# A nanobody against a dioxygenase ferredoxin subunit

The surface this nanobody covers is made of two loops and the edges of neighbouring strands, mixing acidic side chains, hydrophobic patches and exposed backbone. It belongs to the ferredoxin subunit of a bifunctional 3-phenylpropionate/cinnamic acid dioxygenase from Chloroflexota. All structures and outcomes here come from computation, not from measured binding.

Target: MYQKIGHLNDFKNNQIVTYFYDDREILTVKIQDEIFAVDNICSHAEEQLCEGAVIENEIECPRHGARFNLKTGEATEGPALLPIDTFNIKMSDNGDILIES

Starting nanobody: DVQLVESGGGLVQPGGSLRLSCAYSGSVSSIRYMDWYRQAPGKERELVAGIARIYSTGADSTNYADSVKGRFTISRDSAKNTVYLQMNSLKPEDTAVYYCNARGYLNRKLESYWGQGTQVTVSS

Folding the sequences together gives this model.
């Protein structure tokens, strides 16, 4: 089951957009024609990843430089130990962004 | 609101074992990550081990700092609202106050909760 959380227009001026879904904040990142969705909480620290930097296909936590693969959620650079959750999304013909429950 | 209470610390000889417990209560459904940290006198608090439930599968994911891999095991008993740290082959450098940490969202804001800590002393 898919639920609308946003629209492609939300990315018009931003590569990173956050949405709230299922009592958590979802970090969405647009890279070219793809959008990735991960949990916005860094698994290492009390940081929000939306405050960090996108480097290729990874998101870097702003405080300690932990990095996570946006497709898999795996921690790719310390100090983070645990992966972050990923979410399945798709885009509809009219530009809606849908998240799988 | 989440409350955390650590227990199980103590004095142990090198090579010995201890099992730490972290009992959590309150708004437990909001917890995303639970971790053990430790802090030796005059040093920064460091992450030791962590456990998180994977959203898509419901399974637990665990990992460890390199300094404790193969010696420490983190686990969760959800029925008892408790996370454990089994510490084997203890070394003097493991001496520290061990803190339980829980993180999650409350009212759309990231929250972090800490216990009071439990002392582990490894001494010959």
């Amino acid at each position: 089951m898919y639920q609308k959380i946003g629209h492609l227009n939300d990315f018009k001026n931003n590569q990173i957009v956050t949405y709230f879904y299922d009592d958590r904040e979802i970090l969405t990142v647009k890279i070219q024609d793809e959008i990735f969705a991960v949990d916005n909480i860094c698994s290492h620290a009390e940081e929000q990843l939306c405050e960090g930097a996108v480097i290729e296909n990874e998101i870097e936590c702003p405080r300690h430089g932990a990095r996570f693969n946006l497709k898999t959620g795996e921690a790719t650079e310390g100090p983070a130990l645990l992966p972050i959750d990923t979410f399945n999304i798709k885009m509809s013909d009219n530009g809606d962004i849908l998240i799988e429950s | 609101d989440v409350q955390l209470v650590e227990s199980g610390g103590g004095l142990v000889q090198p090579g010995g074992s201890l099992r730490l417990s972290c009992a959590y209560s309150g708004s437990v459904s909001s917890i995303r990550y639970m971790d053990w940290y430790r802090q030796a006198p005059g040093k920064e608090r460091e992450l030791v081990a962590g456990i998180a439930r994977i959203y898509s599968t419901g399974a637990d994911s665990t990992n460890y700092a390199d300094s404790v891999k193969g010696r420490f095991t983190i686990s969760r008993d959800s029925a008892k609202n408790t996370v454990y740290l089994q510490m084997n082959s203890l070394k003097p450098e493991d001496t520290a106050v061990y803190y339980c940490n829980a993180r999650g969202y409350l009212n759309r804001k990231l929250e972090s909760y800490w216990g009071q800590g439990t002392q582990v002393t490894v001494s010959s």

Residues are numbered sequentially along each chain, not by an antibody scheme. Every edit is to the nanobody, and each design is compared with the baseline, the best design up to that point.

## The three CDRs around target Ile41 and Leu82

What is the binding outcome of Gly50→Met with Tyr105→Asp?

Result: Impaired binding is predicted, with no reliable placement on the target. In the baseline, CDR2's Gly50 grazes target Leu82, and CDR3's Tyr105 rests on target Arg24, Glu25 and Ile41. Methionine may crowd the first site, while aspartate puts a negative charge near Glu25. Either could be responsible.

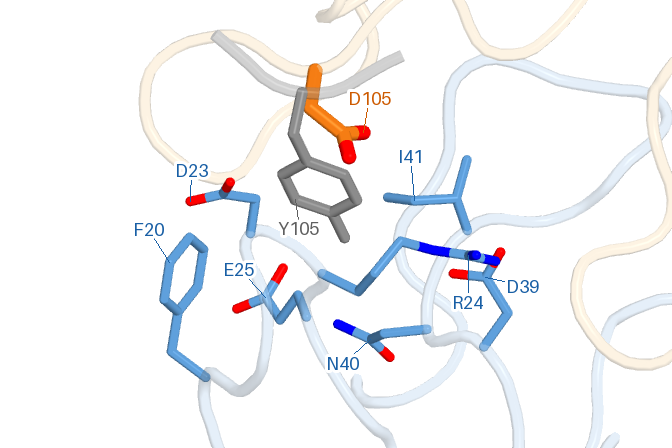
Tyr105→Asp near target Arg24, Glu25 and Ile41, with the old side chain gray, the new one orange and target residues blue. Throughout, dashed lines are the polar contacts of just the one model drawn; the text counts only contacts that most of the models share.

Is Tyr33→Arg expected to improve, impair or maintain binding?

Result: It is expected to impair binding. This CDR1 tyrosine lies against target Ile41 and Ser43, and with arginine the complex becomes uncertain. A flexible, charged chain is probably a poor substitute for a flat ring here.

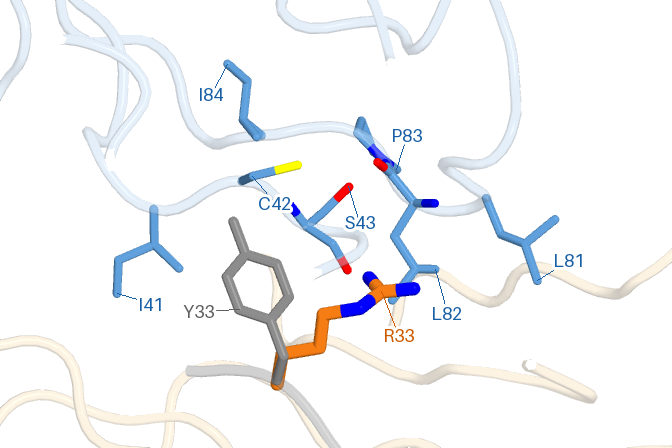
Tyr33→Arg, overlaid on the baseline pose, near target Ile41 and Ser43.

What's the verdict on Arg103→Asn?

Result: Unfavourable, with weaker predicted binding and no dependable pose. From CDR3, Arg103 hydrogen-bonds to the backbone of target Cys42, Ser43 and Ala45. Asparagine can also donate hydrogen bonds, but may be too short to reach.

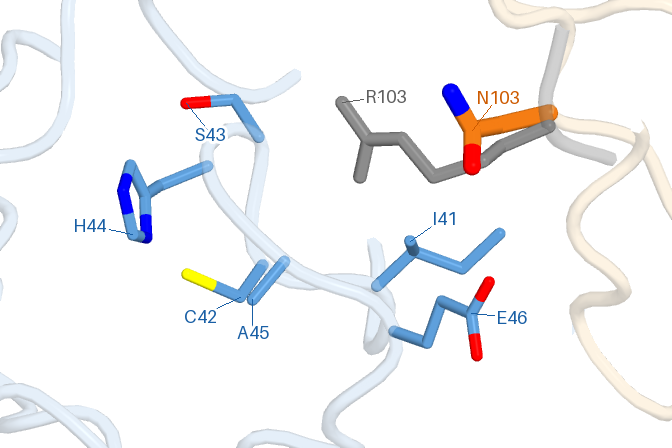
Arg103→Asn, overlaid on the baseline pose, near target Cys42, Ser43 and Ala45.

## CDR2 and CDR1 along the target's Leu81–Asn88 loop

After Ser56→Lys, how well does this nanobody bind?

Result: Better than before, the prediction says. Ser56 in CDR2 has no lasting contact with the target. Lysine hydrogen-bonds to target Thr86 and Asn88 and lies against Thr86 and Phe87, so its length seems to extend the interface. Lys56 joins the baseline.

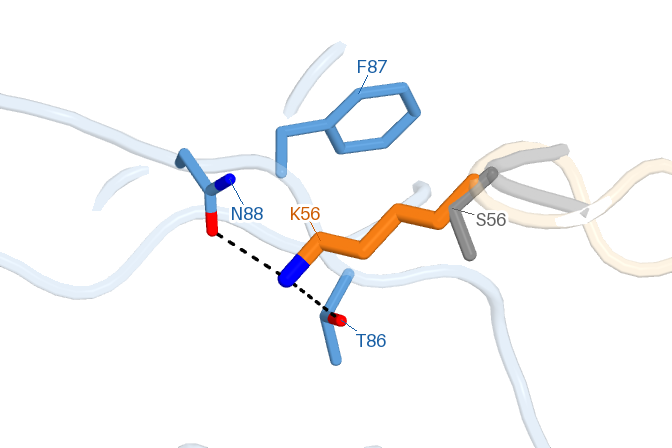
Ser56→Lys beside target Thr86, Phe87 and Asn88.

Is the Lys56→Arg design predicted to be the better binder?

Result: No, it is predicted comparable. Arginine keeps only the bond to target Asn88. Elsewhere, binder Arg32 gains a salt bridge to target Asp85 while some CDR3 packing disappears, so gains and losses may cancel. Lysine stays.

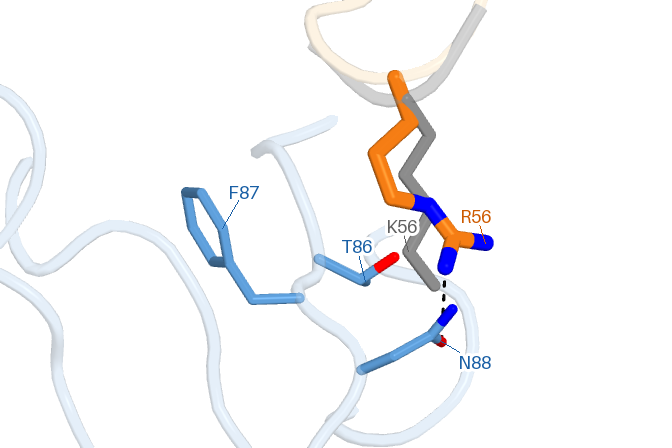
Lys56→Arg beside target Thr86, Phe87 and Asn88.

How does Gly50→Ser affect binding?

Result: Predicted binding is essentially unchanged. Serine settles against target Leu82, as do binder Tyr33 and Asn63. A small side chain apparently fits without adding much, and glycine stays.

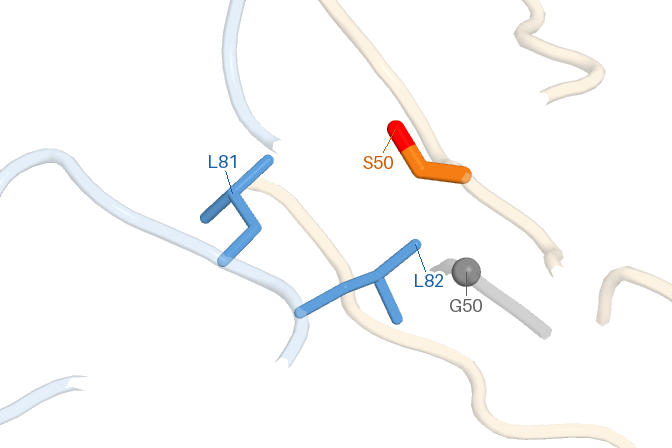
Gly50→Ser near target Leu81 and Leu82.

Are Tyr33→Asp and Ile54→Tyr together expected to improve, impair or maintain binding?

Result: They are expected to impair it greatly, leaving no credible pose. Aspartate removes the ring resting on target Ser43 and adds negative charge facing an acidic protein. Tyrosine adds bulk where CDR2's Ile54 only brushes target Asp85. Their effects cannot be separated.

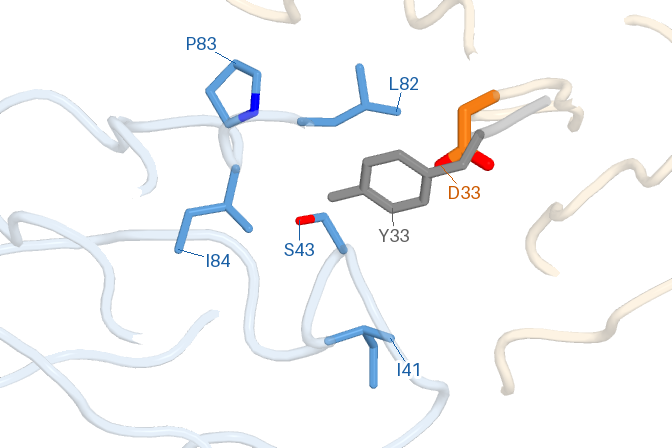
Tyr33→Asp near target Ile41, Ser43 and Leu82.

## CDR3 and CDR2 beside target Glu46 and the Leu82–Asp85 stretch

What's the verdict on Arg103→Tyr?

Result: Neutral, with predicted binding about level. In this baseline, arginine bonds to the backbone of target Ser43 and touches Glu46. Tyrosine bonds to the backbone from Cys42 through Ala45 and lies against Ile41, Ala45 and Glu46. Given the asparagine result, reach seems to matter more than charge. Arginine stays.

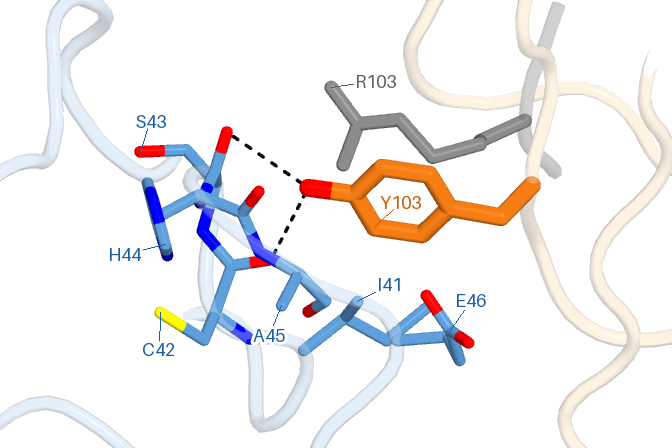
Arg103→Tyr beside target Ile41 through Glu46.

After Arg53→Asn and Ser112→Gln, how well does the nanobody bind?

Result: About as well as before, by prediction. CDR2 position 53 only skims target Asp85 with either residue. In CDR3, glutamine loses serine's hydrogen bond to target Glu46, which suggests that bond is dispensable. Neither edit is kept.

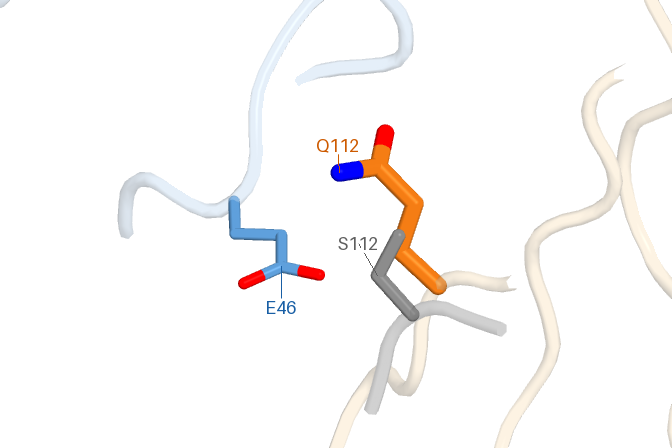
Ser112→Gln beside target Glu46.

Is the Gly50→Arg design predicted to be the better binder?

Result: No, it is predicted far worse, with no settled pose. The space beside target Leu82 accepts glycine or serine, but probably cannot hold a long, charged side chain.

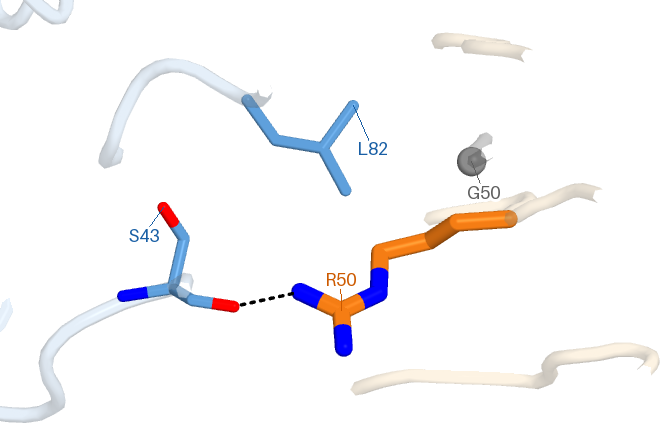
Gly50→Arg near target Ser43 and Leu82.

What is the binding outcome of Tyr33→Phe with Lys56→Pro?

Result: Severely impaired binding is predicted, and the pose is uncertain. Phenylalanine keeps the ring found beside target Ser43 but lacks the hydroxyl. Proline removes the side chain that bonds to target Thr86 and Asn88, and may distort CDR2. The pairing leaves open whether phenylalanine alone is tolerated.

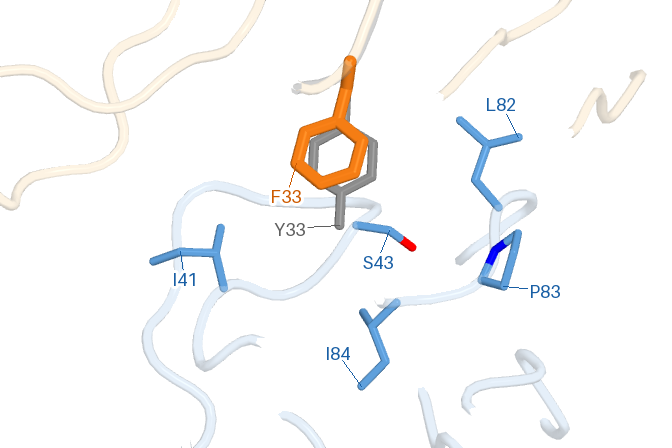
Tyr33→Phe, overlaid on the baseline pose, near target Ser43, Leu82 and Pro83.

Is Ser112→Val expected to improve, impair or maintain binding?

Result: It is expected to maintain binding. Valine still touches target Glu46 but cannot hydrogen-bond through its side chain, further evidence that this bond contributes little. Serine stays.

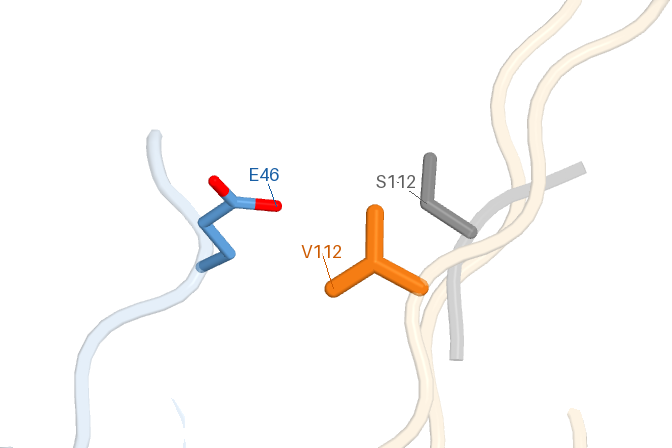
Ser112→Val beside target Glu46.

## CDR1 near target Ser43 and Leu82

What's the verdict on Asp35→Ser?

Result: Neutral, with little predicted change. This CDR1 aspartate scarcely reaches target Leu82, and serine makes no persistent contact, so there seems little to lose or gain. Aspartate stays.

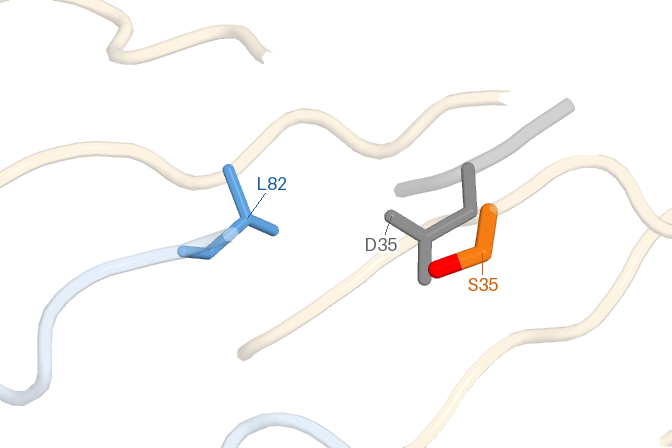
Asp35→Ser near target Leu82.

After Tyr33→Lys, how well does the nanobody bind?

Result: Far less well than before, the prediction says, and no trustworthy pose emerges. Like arginine, lysine replaces the ring against target Ser43 with a flexible cation. The target's overall acidity apparently does not make positive charge welcome at this spot.

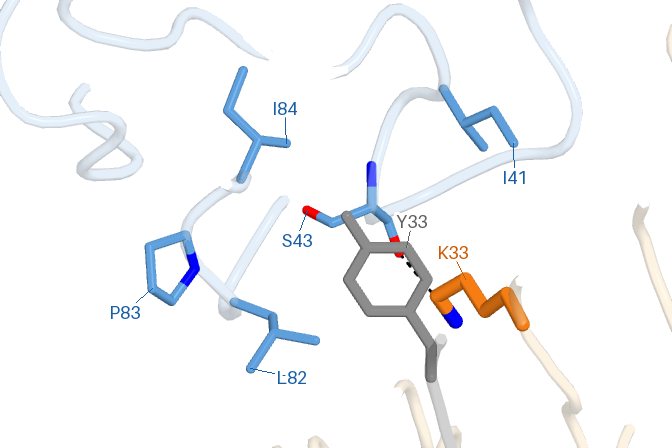
Tyr33→Lys near target Ile41, Ser43 and Leu82.

## The surface around target Arg24, Asp85 and Thr86

Is the Tyr55→Phe design predicted to be the better binder?

Result: No, it is predicted comparable. This CDR2 residue loses its hydrogen bond to target Asp22 and its contact with Arg24, but still lies against Asp85 and Phe87 and keeps a backbone bond to Asp85. The hydroxyl looks optional, though tyrosine stays.

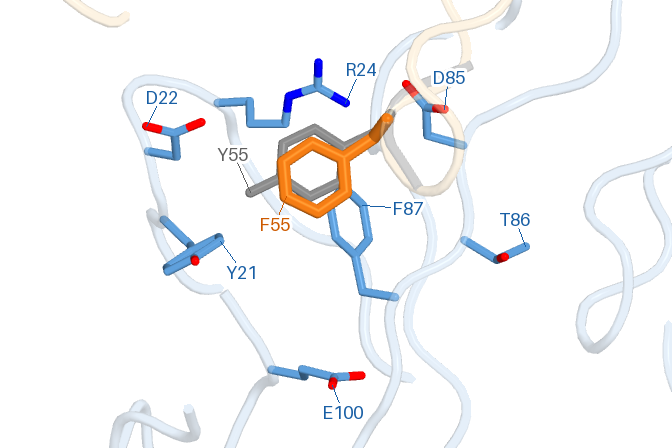
Tyr55→Phe near target Asp22, Arg24, Asp85 and Phe87.

What is the binding outcome of Tyr55→Ser with Arg108→Tyr?

Result: Improved binding is predicted. Ser55 trades ring packing for hydrogen bonds to target Arg24 and Asp85, retaining the backbone bond. In CDR3, Arg108 touches only target Phe20, whereas tyrosine also covers Asp23 and Arg24. Binder Arg32 gains a salt bridge to target Asp85 as well. Closer polar contacts and broader aromatic packing may both help, but neither edit is tested alone. Both join the baseline.

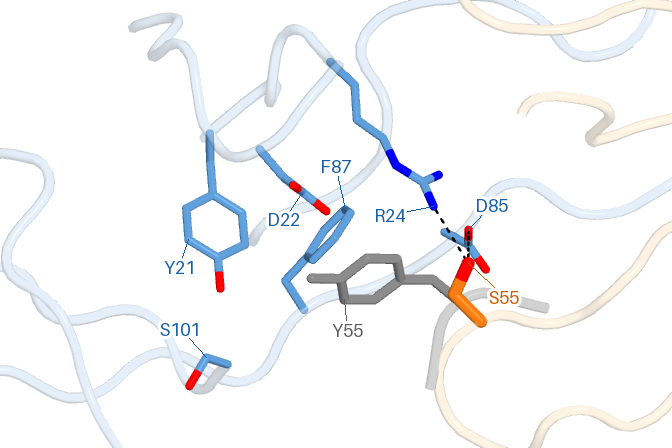
Tyr55→Ser near target Asp22, Arg24, Asp85 and Phe87.

Is Arg32→Lys expected to improve, impair or maintain binding?

Result: It is predicted to improve binding. CDR1's Arg32 forms a salt bridge with target Asp85 and bonds to the Pro83 backbone, but sits close to the positively charged target Arg24. Lysine keeps only the salt bridge, and relief from repulsion plausibly outweighs the lost hydrogen bond. Lys32 joins the baseline.

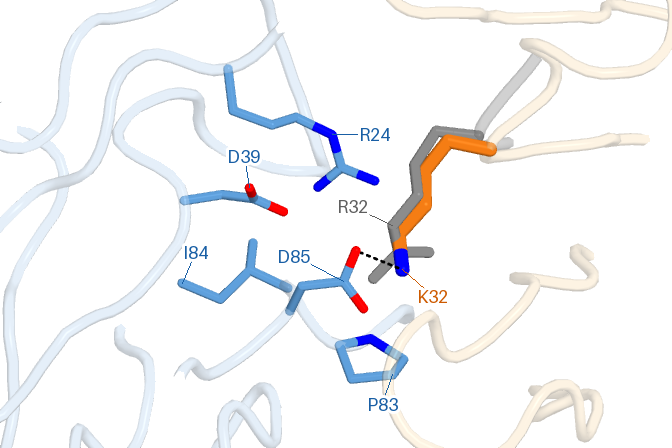
Arg32→Lys near target Arg24, Pro83 and Asp85.

What's the verdict on Lys32→Tyr with Gly50→Ser?

Result: Strongly unfavourable, with much weaker predicted binding and no reliable pose. Tyrosine cannot form the salt bridge to target Asp85. Serine beside target Leu82 is neutral on an earlier baseline, so suspicion falls on Tyr32, although this design does not isolate it.

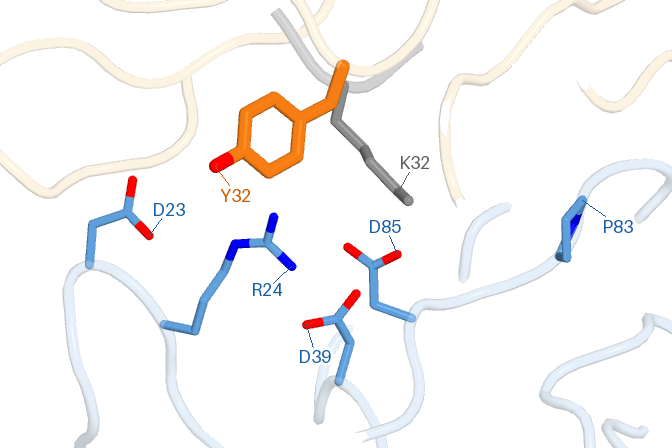
Lys32→Tyr, overlaid on the baseline pose, near target Arg24, Pro83 and Asp85.

After Lys56→Trp, how well does the nanobody bind?

Result: It is predicted to bind far less well than before. Tryptophan only grazes target Thr86, giving up the bonds to Thr86 and Asn88 and the contact with Phe87. A rigid, bulky ring seems unable to follow this loop as a flexible chain does.

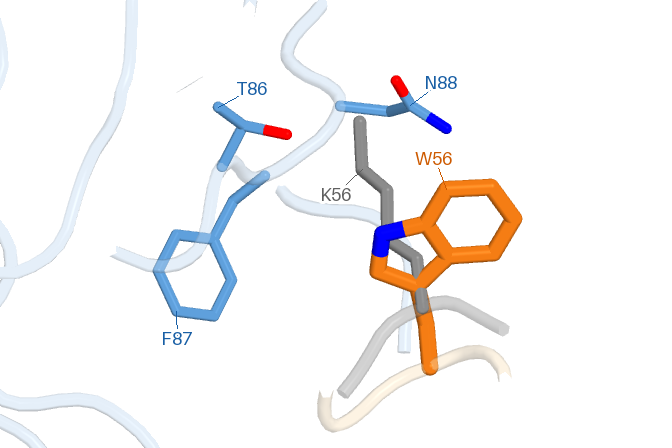
Lys56→Trp beside target Thr86, Phe87 and Asn88.

## What this target wants from a binder

The best design carries Arg32→Lys, Tyr55→Ser, Ser56→Lys and Arg108→Tyr. It is predicted to bind far better than the starting nanobody, with a confidently modelled interface.

Final nanobody: DVQLVESGGGLVQPGGSLRLSCAYSGSVSSIKYMDWYRQAPGKERELVAGIARISKTGADSTNYADSVKGRFTISRDSAKNTVYLQMNSLKPEDTAVYYCNARGYLNYKLESYWGQGTQVTVSS

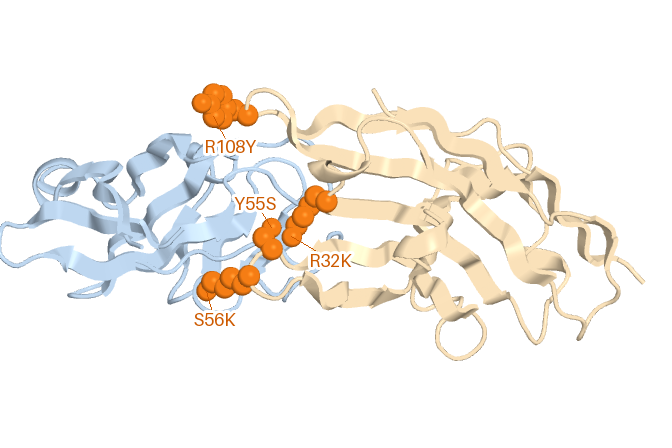
The whole final complex, with the target pale blue, the binder pale orange and side chains that differ from the start as orange spheres.

Along the target's Leu81–Asn88 loop, the predictions favour long, flexible cations at two binder positions: Lys32 to pair with Asp85 while avoiding Arg24, and lysine or arginine at 56 to reach Asn88. They also favour Tyr33, which in the final model rests on target Ser43 and Leu82 and bonds to the Pro83 backbone.

Around target Arg24, they favour the combination of a small, polar Ser55 and an aromatic Tyr108, with binder Tyr105 also resting there. Position 103 suits a long hydrogen-bond donor, arginine or tyrosine, that can reach the backbone around target Ser43. Binder positions 35, 53 and 112 tolerate the edits tried.

The predictions disfavour positive charge at binder position 33, a large residue at 50, a short one at 103 and tryptophan at 56. Giving up the salt bridge at 32 also looks risky.